Target, the FeoA family protein from Thermoprotei: MLTLDKARPGARLRIVSMDGRGWVQRLYQMGLLPGSIVEIVSNYGAGPVVLRVMGAEVAVGRGIARRIYVEEVKES

Starting nanobody binder (each chain numbered sequentially): EVQLVESGGGVVQPGGSLRLSCAASGFTLSDDFMYWYRQAAGIERELIAAILNDGSTNYVDSVKGRFTISRDNSENTMYLQMNSLRAEDTGLYYCARVRLYYDSRGRLSFDRSWGQGTLVTVSS

Structure prediction before any mutation:
């Protein structure tokens, strides 16, 4: 299972699960909802992972990104 | 058994309004996250609105200010009020129940249940 911090630019990924409790509410407010699809805009291996979700760009720090589990979306 | 039944779809002129309903049974709607999806012909389903268990809401940018998600806990029903409709809003509208749970590894995970959809056609 892939974590968001390892995702390649251009990938379309579905949010599957997360490790954590107190910070998840902030993610939901940014549109990072369970089951939502995100597109990776940039990920240079350092600094935030930038993604697009629900039409907006969102920057996710690497500490949080490694706790978000995703799977690749296959045309559907 | 969990069931979701959408209703309220129909044919409407551009600029018009519709209110969709999602009647839920087999669970308490306010315990879960509830989503609306839209699917135009030949395109994948798009999440357009969500109401979380705490009542907070999210919208895709293309519908903000025009669509309002809400729920009536006494009727166990979710709604989507759609105003200022455009031809691009034409499609099948699905409601979905998203139940959060901790899996065997202690990770916060989810499962999803779908309705059958209700068709909205905005005539040009």
């Amino acid at each position: 299972m892939l974590t968001l911090d390892k995702a390649r630019p251009g990938a379309r990924l579905r949010i599957v699960s997360m490790d954590g409790r107190g910070w998840v509410q902030r993610l939901y407010q940014m549109g990072l909802l369970p089951g939502s699809i995100v597109e990776i805009v940039s990920n240079y291996g350092a600094g935030p992972v930038v993604l697009r979700v629900m039409g907006a760009e969102v920057a996710v720090g690497r500490g949080i990104a490694r706790r978000i589990y995703v799977e690749e979306v296959k045309e559907s | 058994e969990v069931q979701l039944v959408e209703s309220g779809g129909g044919v409407v002129q551009p600029g018009g309004s519709l209110r969709l309903s999602c009647a839920a049974s087999g669970f308490t709607l306010s315990d879960d996250f509830m989503y609306w999806y839209r699917q135009a012909a030949g395109i994948e389903r798009e999440l357009i609105a969500a109401i979380l268990n705490d009542g907070s809401t999210n919208y895709v940018d293309s519908v903000k200010g025009r669509f309002t998600i809400s729920r009536d806990n006494s009727e166990n029903t979710m709604y989507l009020q759609m105003n200022s409709l455009r031809a691009e809003d034409t499609g099948l509208y699905y409601c979905a129940r998203v139940r959060l749970y901790y899996d065997s590894r202690g990770r916060l995970s989810f499962d999803r249940s779908w309705g059958q959809g209700t068709l909205v056609t905005v005539s040009s």

All structures and changes in binding described here were computed, not measured.

The first step introduced Y35F+Y102F into the binder. Tyr35 in CDR1 had rested against target Leu33 and hydrogen-bonded to the backbone of target Pro34, while Tyr102 in CDR3 had touched target Arg21. The modelled interface deteriorated sharply, and no reliable binding pose emerged. Each substitution removed a hydroxyl group, so loss of the Tyr35 hydrogen bond was a plausible cause, although the two effects could not be separated.

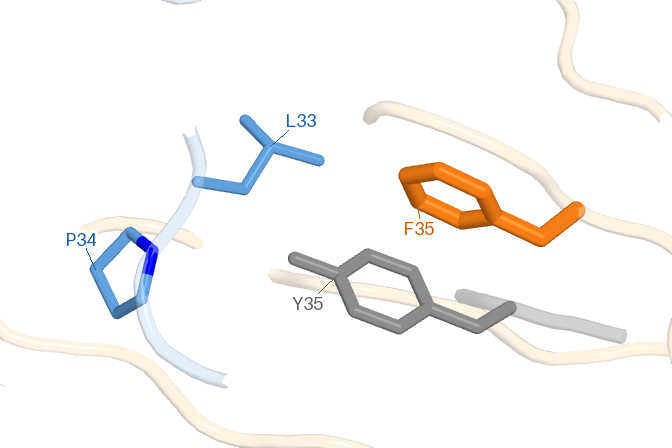
Y35F beside target Leu33 and Pro34, with the old side chain gray, the new one orange and target residues blue. These views use one predicted model apiece and draw its polar contacts as dashes; the discussion ignores those that don't recur across predictions.

Step 2 applied F33L+L108I to the starting sequence. Phe33 in CDR1 had contacted target Tyr28 and Pro34, and Leu108 in CDR3 had shared a backbone hydrogen bond with target Met18. The modelled interface deteriorated, and the pair was dropped. Leu33 of the binder kept only the Pro34 contact, whereas Ile108 preserved the hydrogen bond and reached target Gly20 and Val24. Neither substitution could be singled out as responsible.

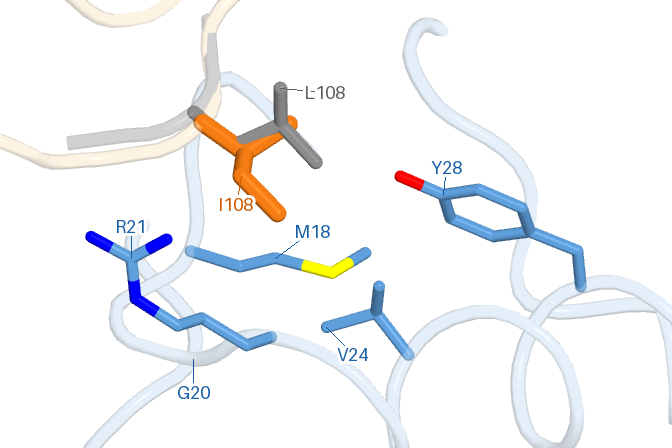
L108I with target Met18, Gly20, Arg21, Val24 and Tyr28.

F33V+F110M next altered the same CDR1 phenylalanine together with Phe110 in CDR3, which had lain against target Val16, Pro34 and Gly35. A large deterioration followed, and the binder could not be placed with confidence. Removing both aromatic rings may have stripped too much packing from around Pro34.

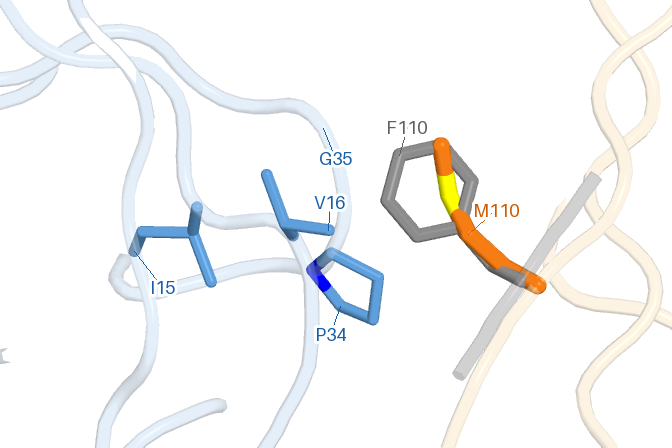
F110M overlaid on the parent's pose, with target Ile15, Val16, Pro34 and Gly35.

In step 4, R112I replaced a CDR3 arginine whose positive charge had sat close to that of target Arg14. The modelled interface deteriorated severely, leaving no dependable pose. Removing the like charge was therefore not sufficient; a hydrophobic, β-branched side chain may have suited this part of the loop poorly.

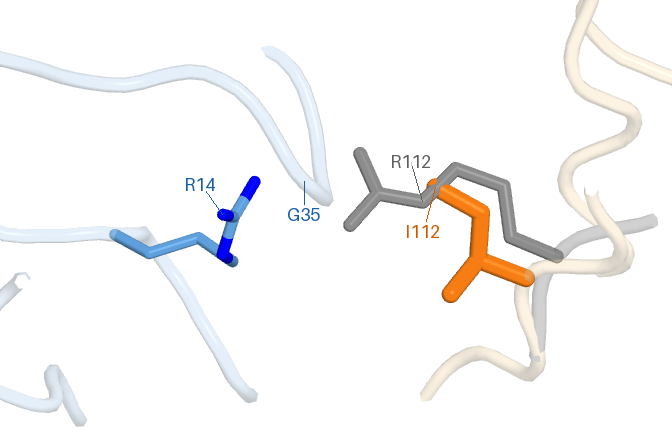
R112I near target Arg14 and Gly35.

L52D+L100T made two binder leucines polar: Leu52 in CDR2, which had touched target Tyr28, and Leu100 in CDR3, which had touched target Pro34. The modelled interface became far worse, with the binder's position uncertain. Burying a charge or hydroxyl against these rings would probably be costly, but either substitution could have dominated.

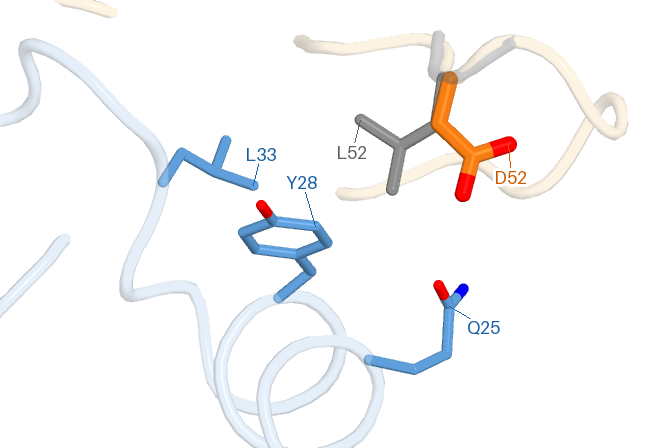
L52D overlaid on the parent's pose, with target Gln25, Tyr28 and Leu33.

Step 6, still from the starting sequence, combined R105S+L108I in CDR3. Arg105 had made no persistent target contact, and Leu108 had been bonded through its backbone to target Met18. The modelled interface improved, and this variant became the parent sequence. Ser105 also made no lasting contact, while Ile108 kept the bond and met Val24 on the target helix. Binder Phe33, Leu47 and Leu52 gained contacts with target Leu33, Ser36 and Gln29, respectively, although salt bridges to target Arg12 and Asp19 and a backbone bond to target Met54 disappeared. Added packing may have outweighed those losses, but the gain belonged to the pair.

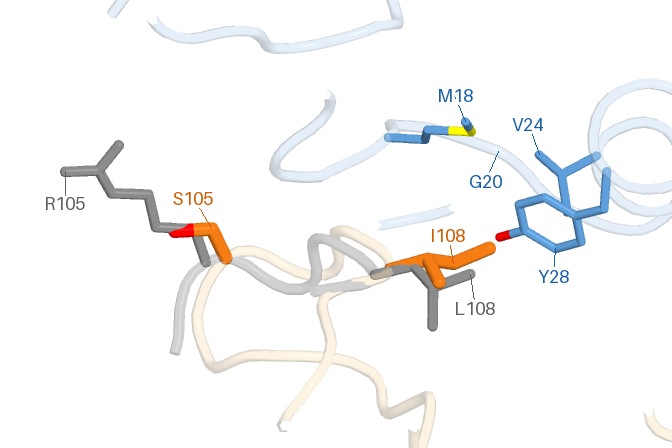
R105S+L108I with target Met18, Gly20, Val24 and Tyr28.

N58K then changed a CDR2 asparagine that had hydrogen-bonded to the backbone of target Gln29 and touched target Leu33 and Met54. The modelled interface was essentially unchanged in quality, so the parent sequence stayed. Lys58 retained the bond and the Met54 contact but leaned on Gln29 in place of Leu33. Framework Glu44 regained its salt bridge to target Arg12, perhaps offsetting packing lost elsewhere.

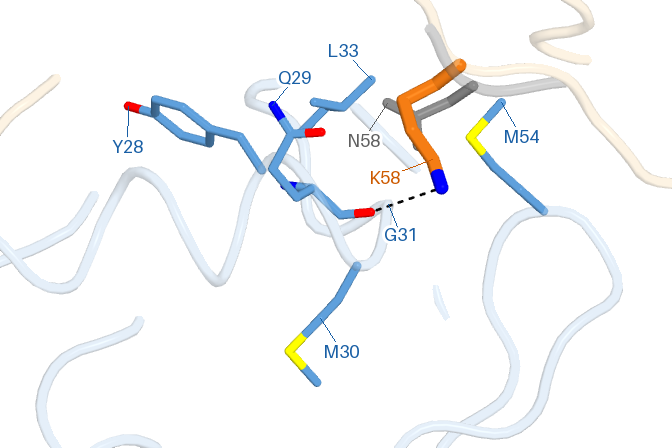
N58K among target Tyr28, Gln29, Met30, Gly31, Leu33 and Met54.

Step 8, R107D, reversed the charge of a CDR3 residue that had lain against target Met18, Asp19 and Tyr69. The modelled interface deteriorated greatly, and no trustworthy pose remained. Aspartate was probably too short to replace the arginine's packing and may have been repelled by Asp19.

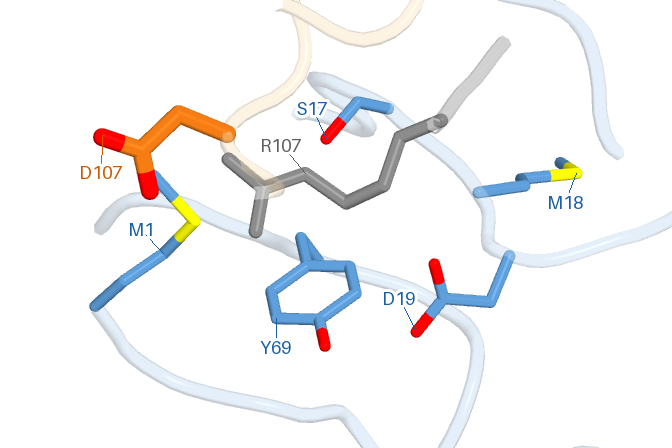
R107D overlaid on the parent's pose, with target Met1, Ser17, Met18, Asp19 and Tyr69.

R112Q revisited binder Arg112, which by then only grazed target Gly35. This substitution improved the modelled interface and was carried forward. Gln112 had no stable target contact, but framework Asp61 recovered its backbone bond with target Met54, while framework Leu47 left target Ser36. Direct contacts did not explain the gain. Given the earlier isoleucine result, the position may have benefited from losing its charge while staying polar.

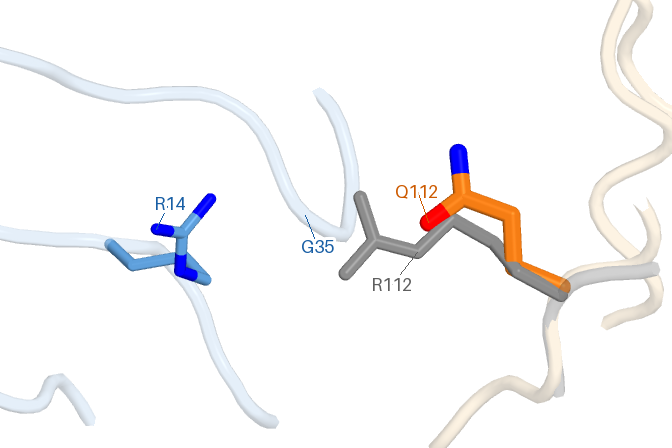
R112Q near target Arg14 and Gly35.

Step 10 made F110M alone, replacing the ring that covered target Val16, Pro34 and Gly35. The modelled interface deteriorated drastically, with no well-defined placement of the binder. Because methionine is also hydrophobic, the result suggested that this patch needed the broad, rigid face of phenylalanine.

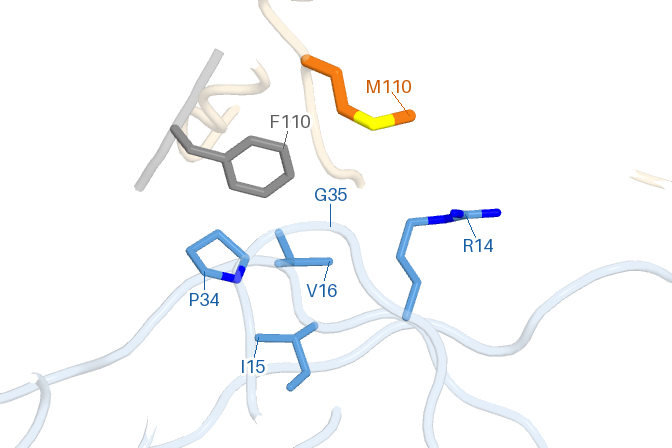
F110M overlaid on the parent's pose, with target Arg14, Ile15, Val16, Pro34 and Gly35.

L52H+N58V followed in CDR2. Leu52 had contacted target Tyr28 and Gln29, and Asn58 had bonded to the Gln29 backbone while touching target Leu33 and Met54. There was a steep deterioration in the modelled interface, and the pose was unreliable. A polar ring at position 52 or the loss of hydrogen bonding at position 58 could have contributed; this step did not distinguish them.

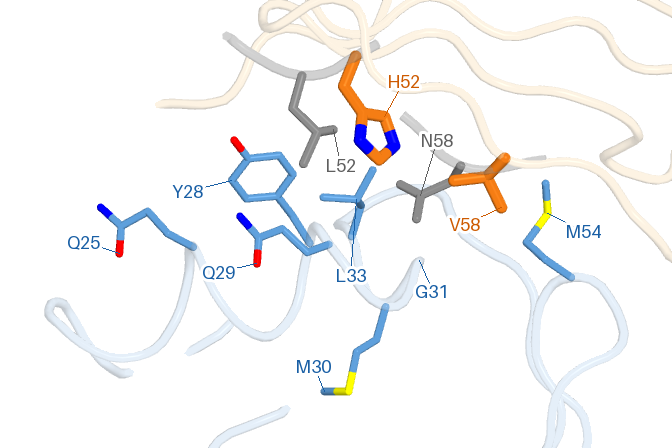
L52H+N58V with target Gln25, Tyr28, Gln29, Met30, Gly31, Leu33 and Met54.

In step 12, Y35R replaced the binder tyrosine that touched target Leu33 and bonded to the target Pro34 backbone. The modelled interface deteriorated markedly. Arg35 hydrogen-bonded to target Ser36 but made neither original interaction, and binder Phe33 lost Pro34 as binder Asp61 lost its bond to target Met54. The new polar contact apparently could not replace a ring that both packed and positioned a hydroxyl.

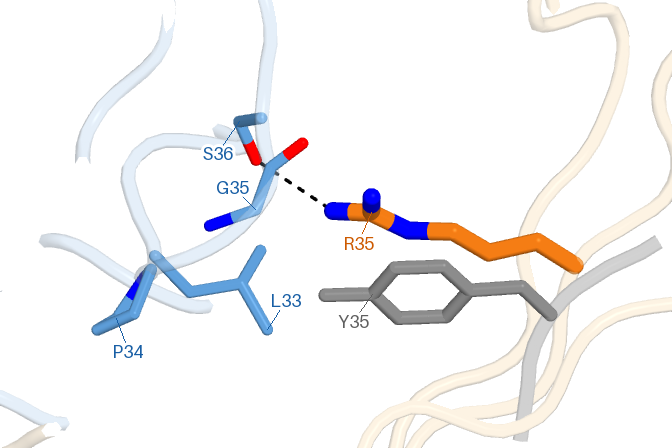
Y35R beside target Leu33, Pro34, Gly35 and Ser36.

L100V shortened the CDR3 leucine then resting on target Tyr28 and Pro34. The modelled interface held roughly level, and the substitution was not kept. Val100 reached only Pro34, and binder Asp54 lost its hydrogen bond to target Gln25, but binder Ile108 gained interactions with target Ser17 and Met18. These and other small rearrangements seemed to cancel.

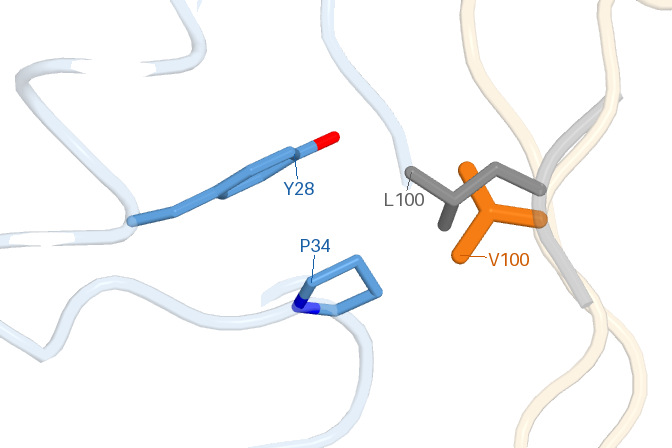
L100V with target Tyr28 and Pro34.

Step 14 made F33L by itself, at a ring that contacted target Tyr28, Leu33 and Pro34. The modelled interface neither improved nor deteriorated appreciably, leaving the parent sequence in place. The leucine touched only Pro34, suggesting that the ring's other contacts were dispensable here. The deterioration in step 2 may thus have depended on the surrounding sequence.

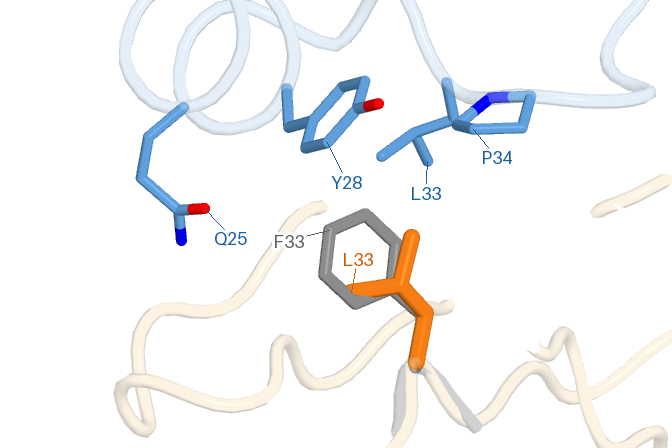
F33L with target Gln25, Tyr28, Leu33 and Pro34.

N58Y put an aromatic ring where binder Asn58 had bonded to the target Gln29 backbone and touched target Leu33 and Met54. The modelled interface deteriorated sharply. Tyr58 lay against target Tyr28 and Gln29, giving up the bond and both hydrophobic partners, and neighboring binder residues lost contacts too. The ring was probably too large for the original site.

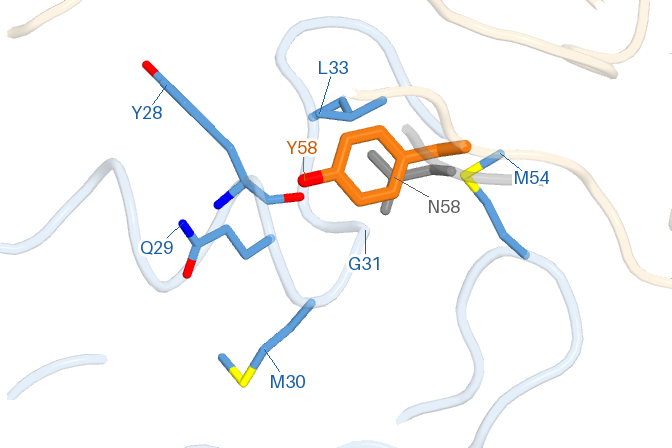
N58Y among target Tyr28, Gln29, Met30, Gly31, Leu33 and Met54.

Step 16, N58V, exchanged the same asparagine, with the same contacts, for a nonpolar residue of similar size. The modelled interface improved, and Val58 entered the parent sequence. It fitted against target Gln29, Leu33 and Met54 without the backbone bond. Binder Ser56 gained a hydrogen bond to Gln29, while binder Leu52 and Asp54 lost their contacts with that residue. Compact hydrophobic packing appeared to be worth more here than the asparagine's bond. The result also implicated L52H in the deterioration at step 11.

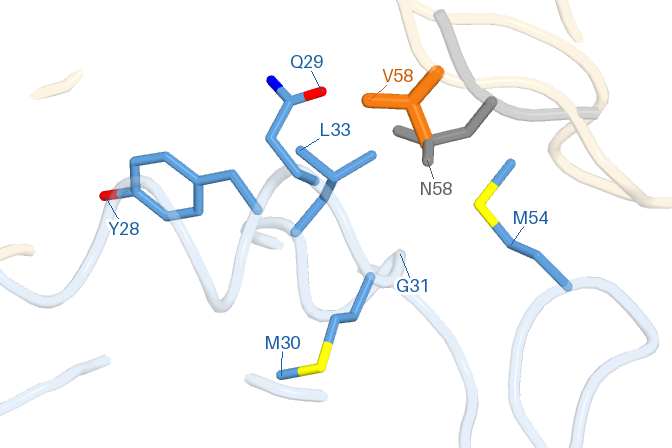
N58V among target Tyr28, Gln29, Met30, Gly31, Leu33 and Met54.

V58K+S109R introduced positive charges at that valine, seated on target Gln29, Leu33 and Met54, and at CDR3 Ser109, which had brushed target Val16 and Ser17. A large deterioration of the modelled interface resulted. Lys58 bonded to the Gln29 backbone but lost Leu33, and Arg109 remained peripheral, although binder Arg107 regained its salt bridge to target Asp19. Lost valine packing may have contributed, but lysine had earlier matched asparagine, so a cost from Arg109 was also possible.

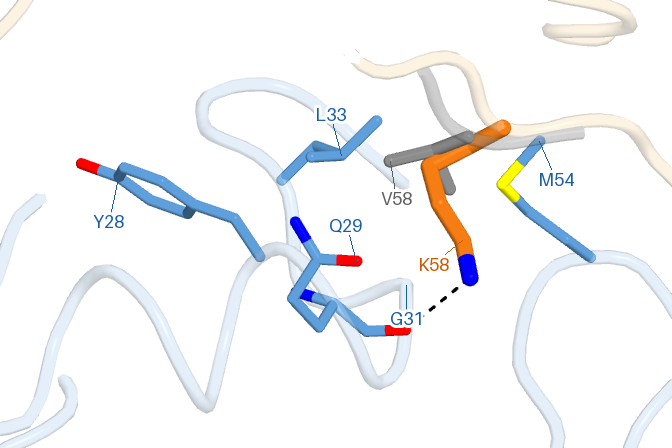
V58K with target Tyr28, Gln29, Gly31, Leu33 and Met54.

In step 18, L52Y enlarged the CDR2 leucine that touched target Tyr28. The modelled interface deteriorated severely, and no credible pose was obtained. Together with the aspartate and histidine variants, this suggested that the space beside the target helix favored a moderately sized aliphatic side chain.

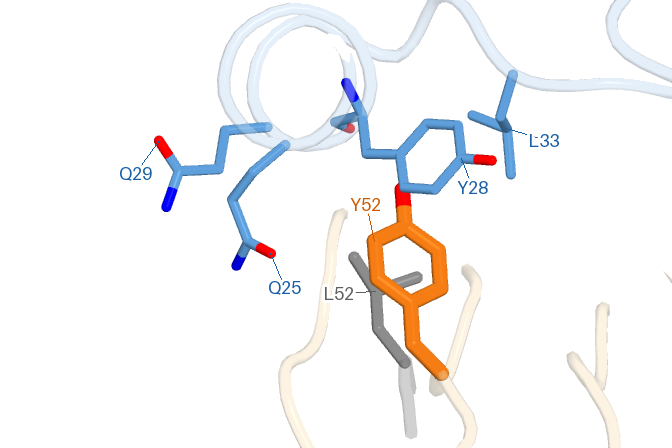
L52Y beside target Gln25, Tyr28, Gln29 and Leu33.

S56Y+V58Y placed two tyrosines in CDR2, where Ser56 had hydrogen-bonded to target Gln29 and Val58 had contacted target Gln29, Leu33 and Met54. The modelled interface deteriorated greatly, and the pair was discarded. Tyr56 touched Gln29 without the bond. Tyr58 kept Met54 but shifted from Leu33 to target Met30 and Gly31, bonding to the Met30 backbone. As with N58Y, excess bulk was a likely cause, though the share of Tyr56 was unknown.

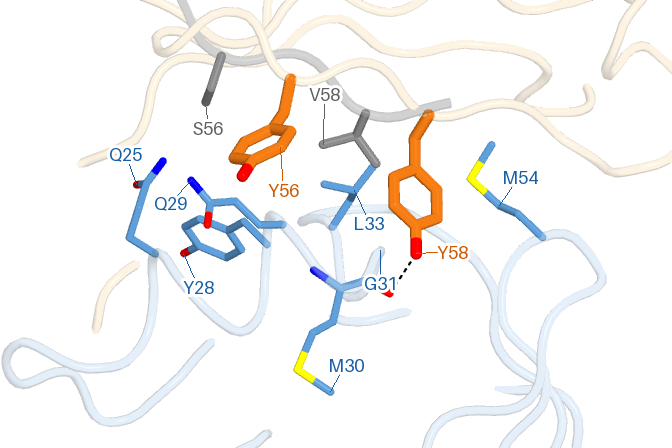
S56Y+V58Y with target Gln25, Tyr28, Gln29, Met30, Gly31, Leu33 and Met54.

The best design carried N58V+R105S+L108I+R112Q, and its confidently modelled interface was much improved over the start: EVQLVESGGGVVQPGGSLRLSCAASGFTLSDDFMYWYRQAAGIERELIAAILNDGSTVYVDSVKGRFTISRDNSENTMYLQMNSLRAEDTGLYYCARVRLYYDSSGRISFDQSWGQGTLVTVSS

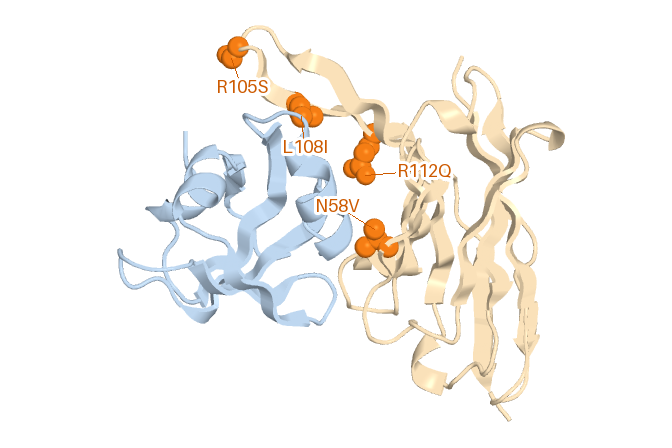
The final complex, with the target pale blue, the binder pale orange and the side chains of N58V+R105S+L108I+R112Q as orange spheres.

Overall, the predictions favored a binder that covered the target's Tyr28, Leu33, Pro34 and Met54 with closely fitting hydrophobic side chains. On the binder, they favored phenylalanine at 110 over target Val16, Pro34 and Gly35, and tyrosine at 35, which both packed and bonded to the Pro34 backbone. CDR2 did best with leucine at 52 and compact valine at 58, while positions 33 and 100 tolerated somewhat smaller aliphatic residues as single substitutions. In CDR3, the preferred design kept Arg107 beside target Asp19, a backbone bond from position 108 to target Met18, and neutral, polar glutamine at 112; Ser105 and Ile108 were favored only as a pair. The predictions disfavored bulky rings at 52 or 58, replacement of the rings at 35 or 110, negative charge at 107 and isoleucine at 112. An added hydrogen bond or salt bridge did not by itself signal better predicted binding, particularly when packing on target Leu33 was given up.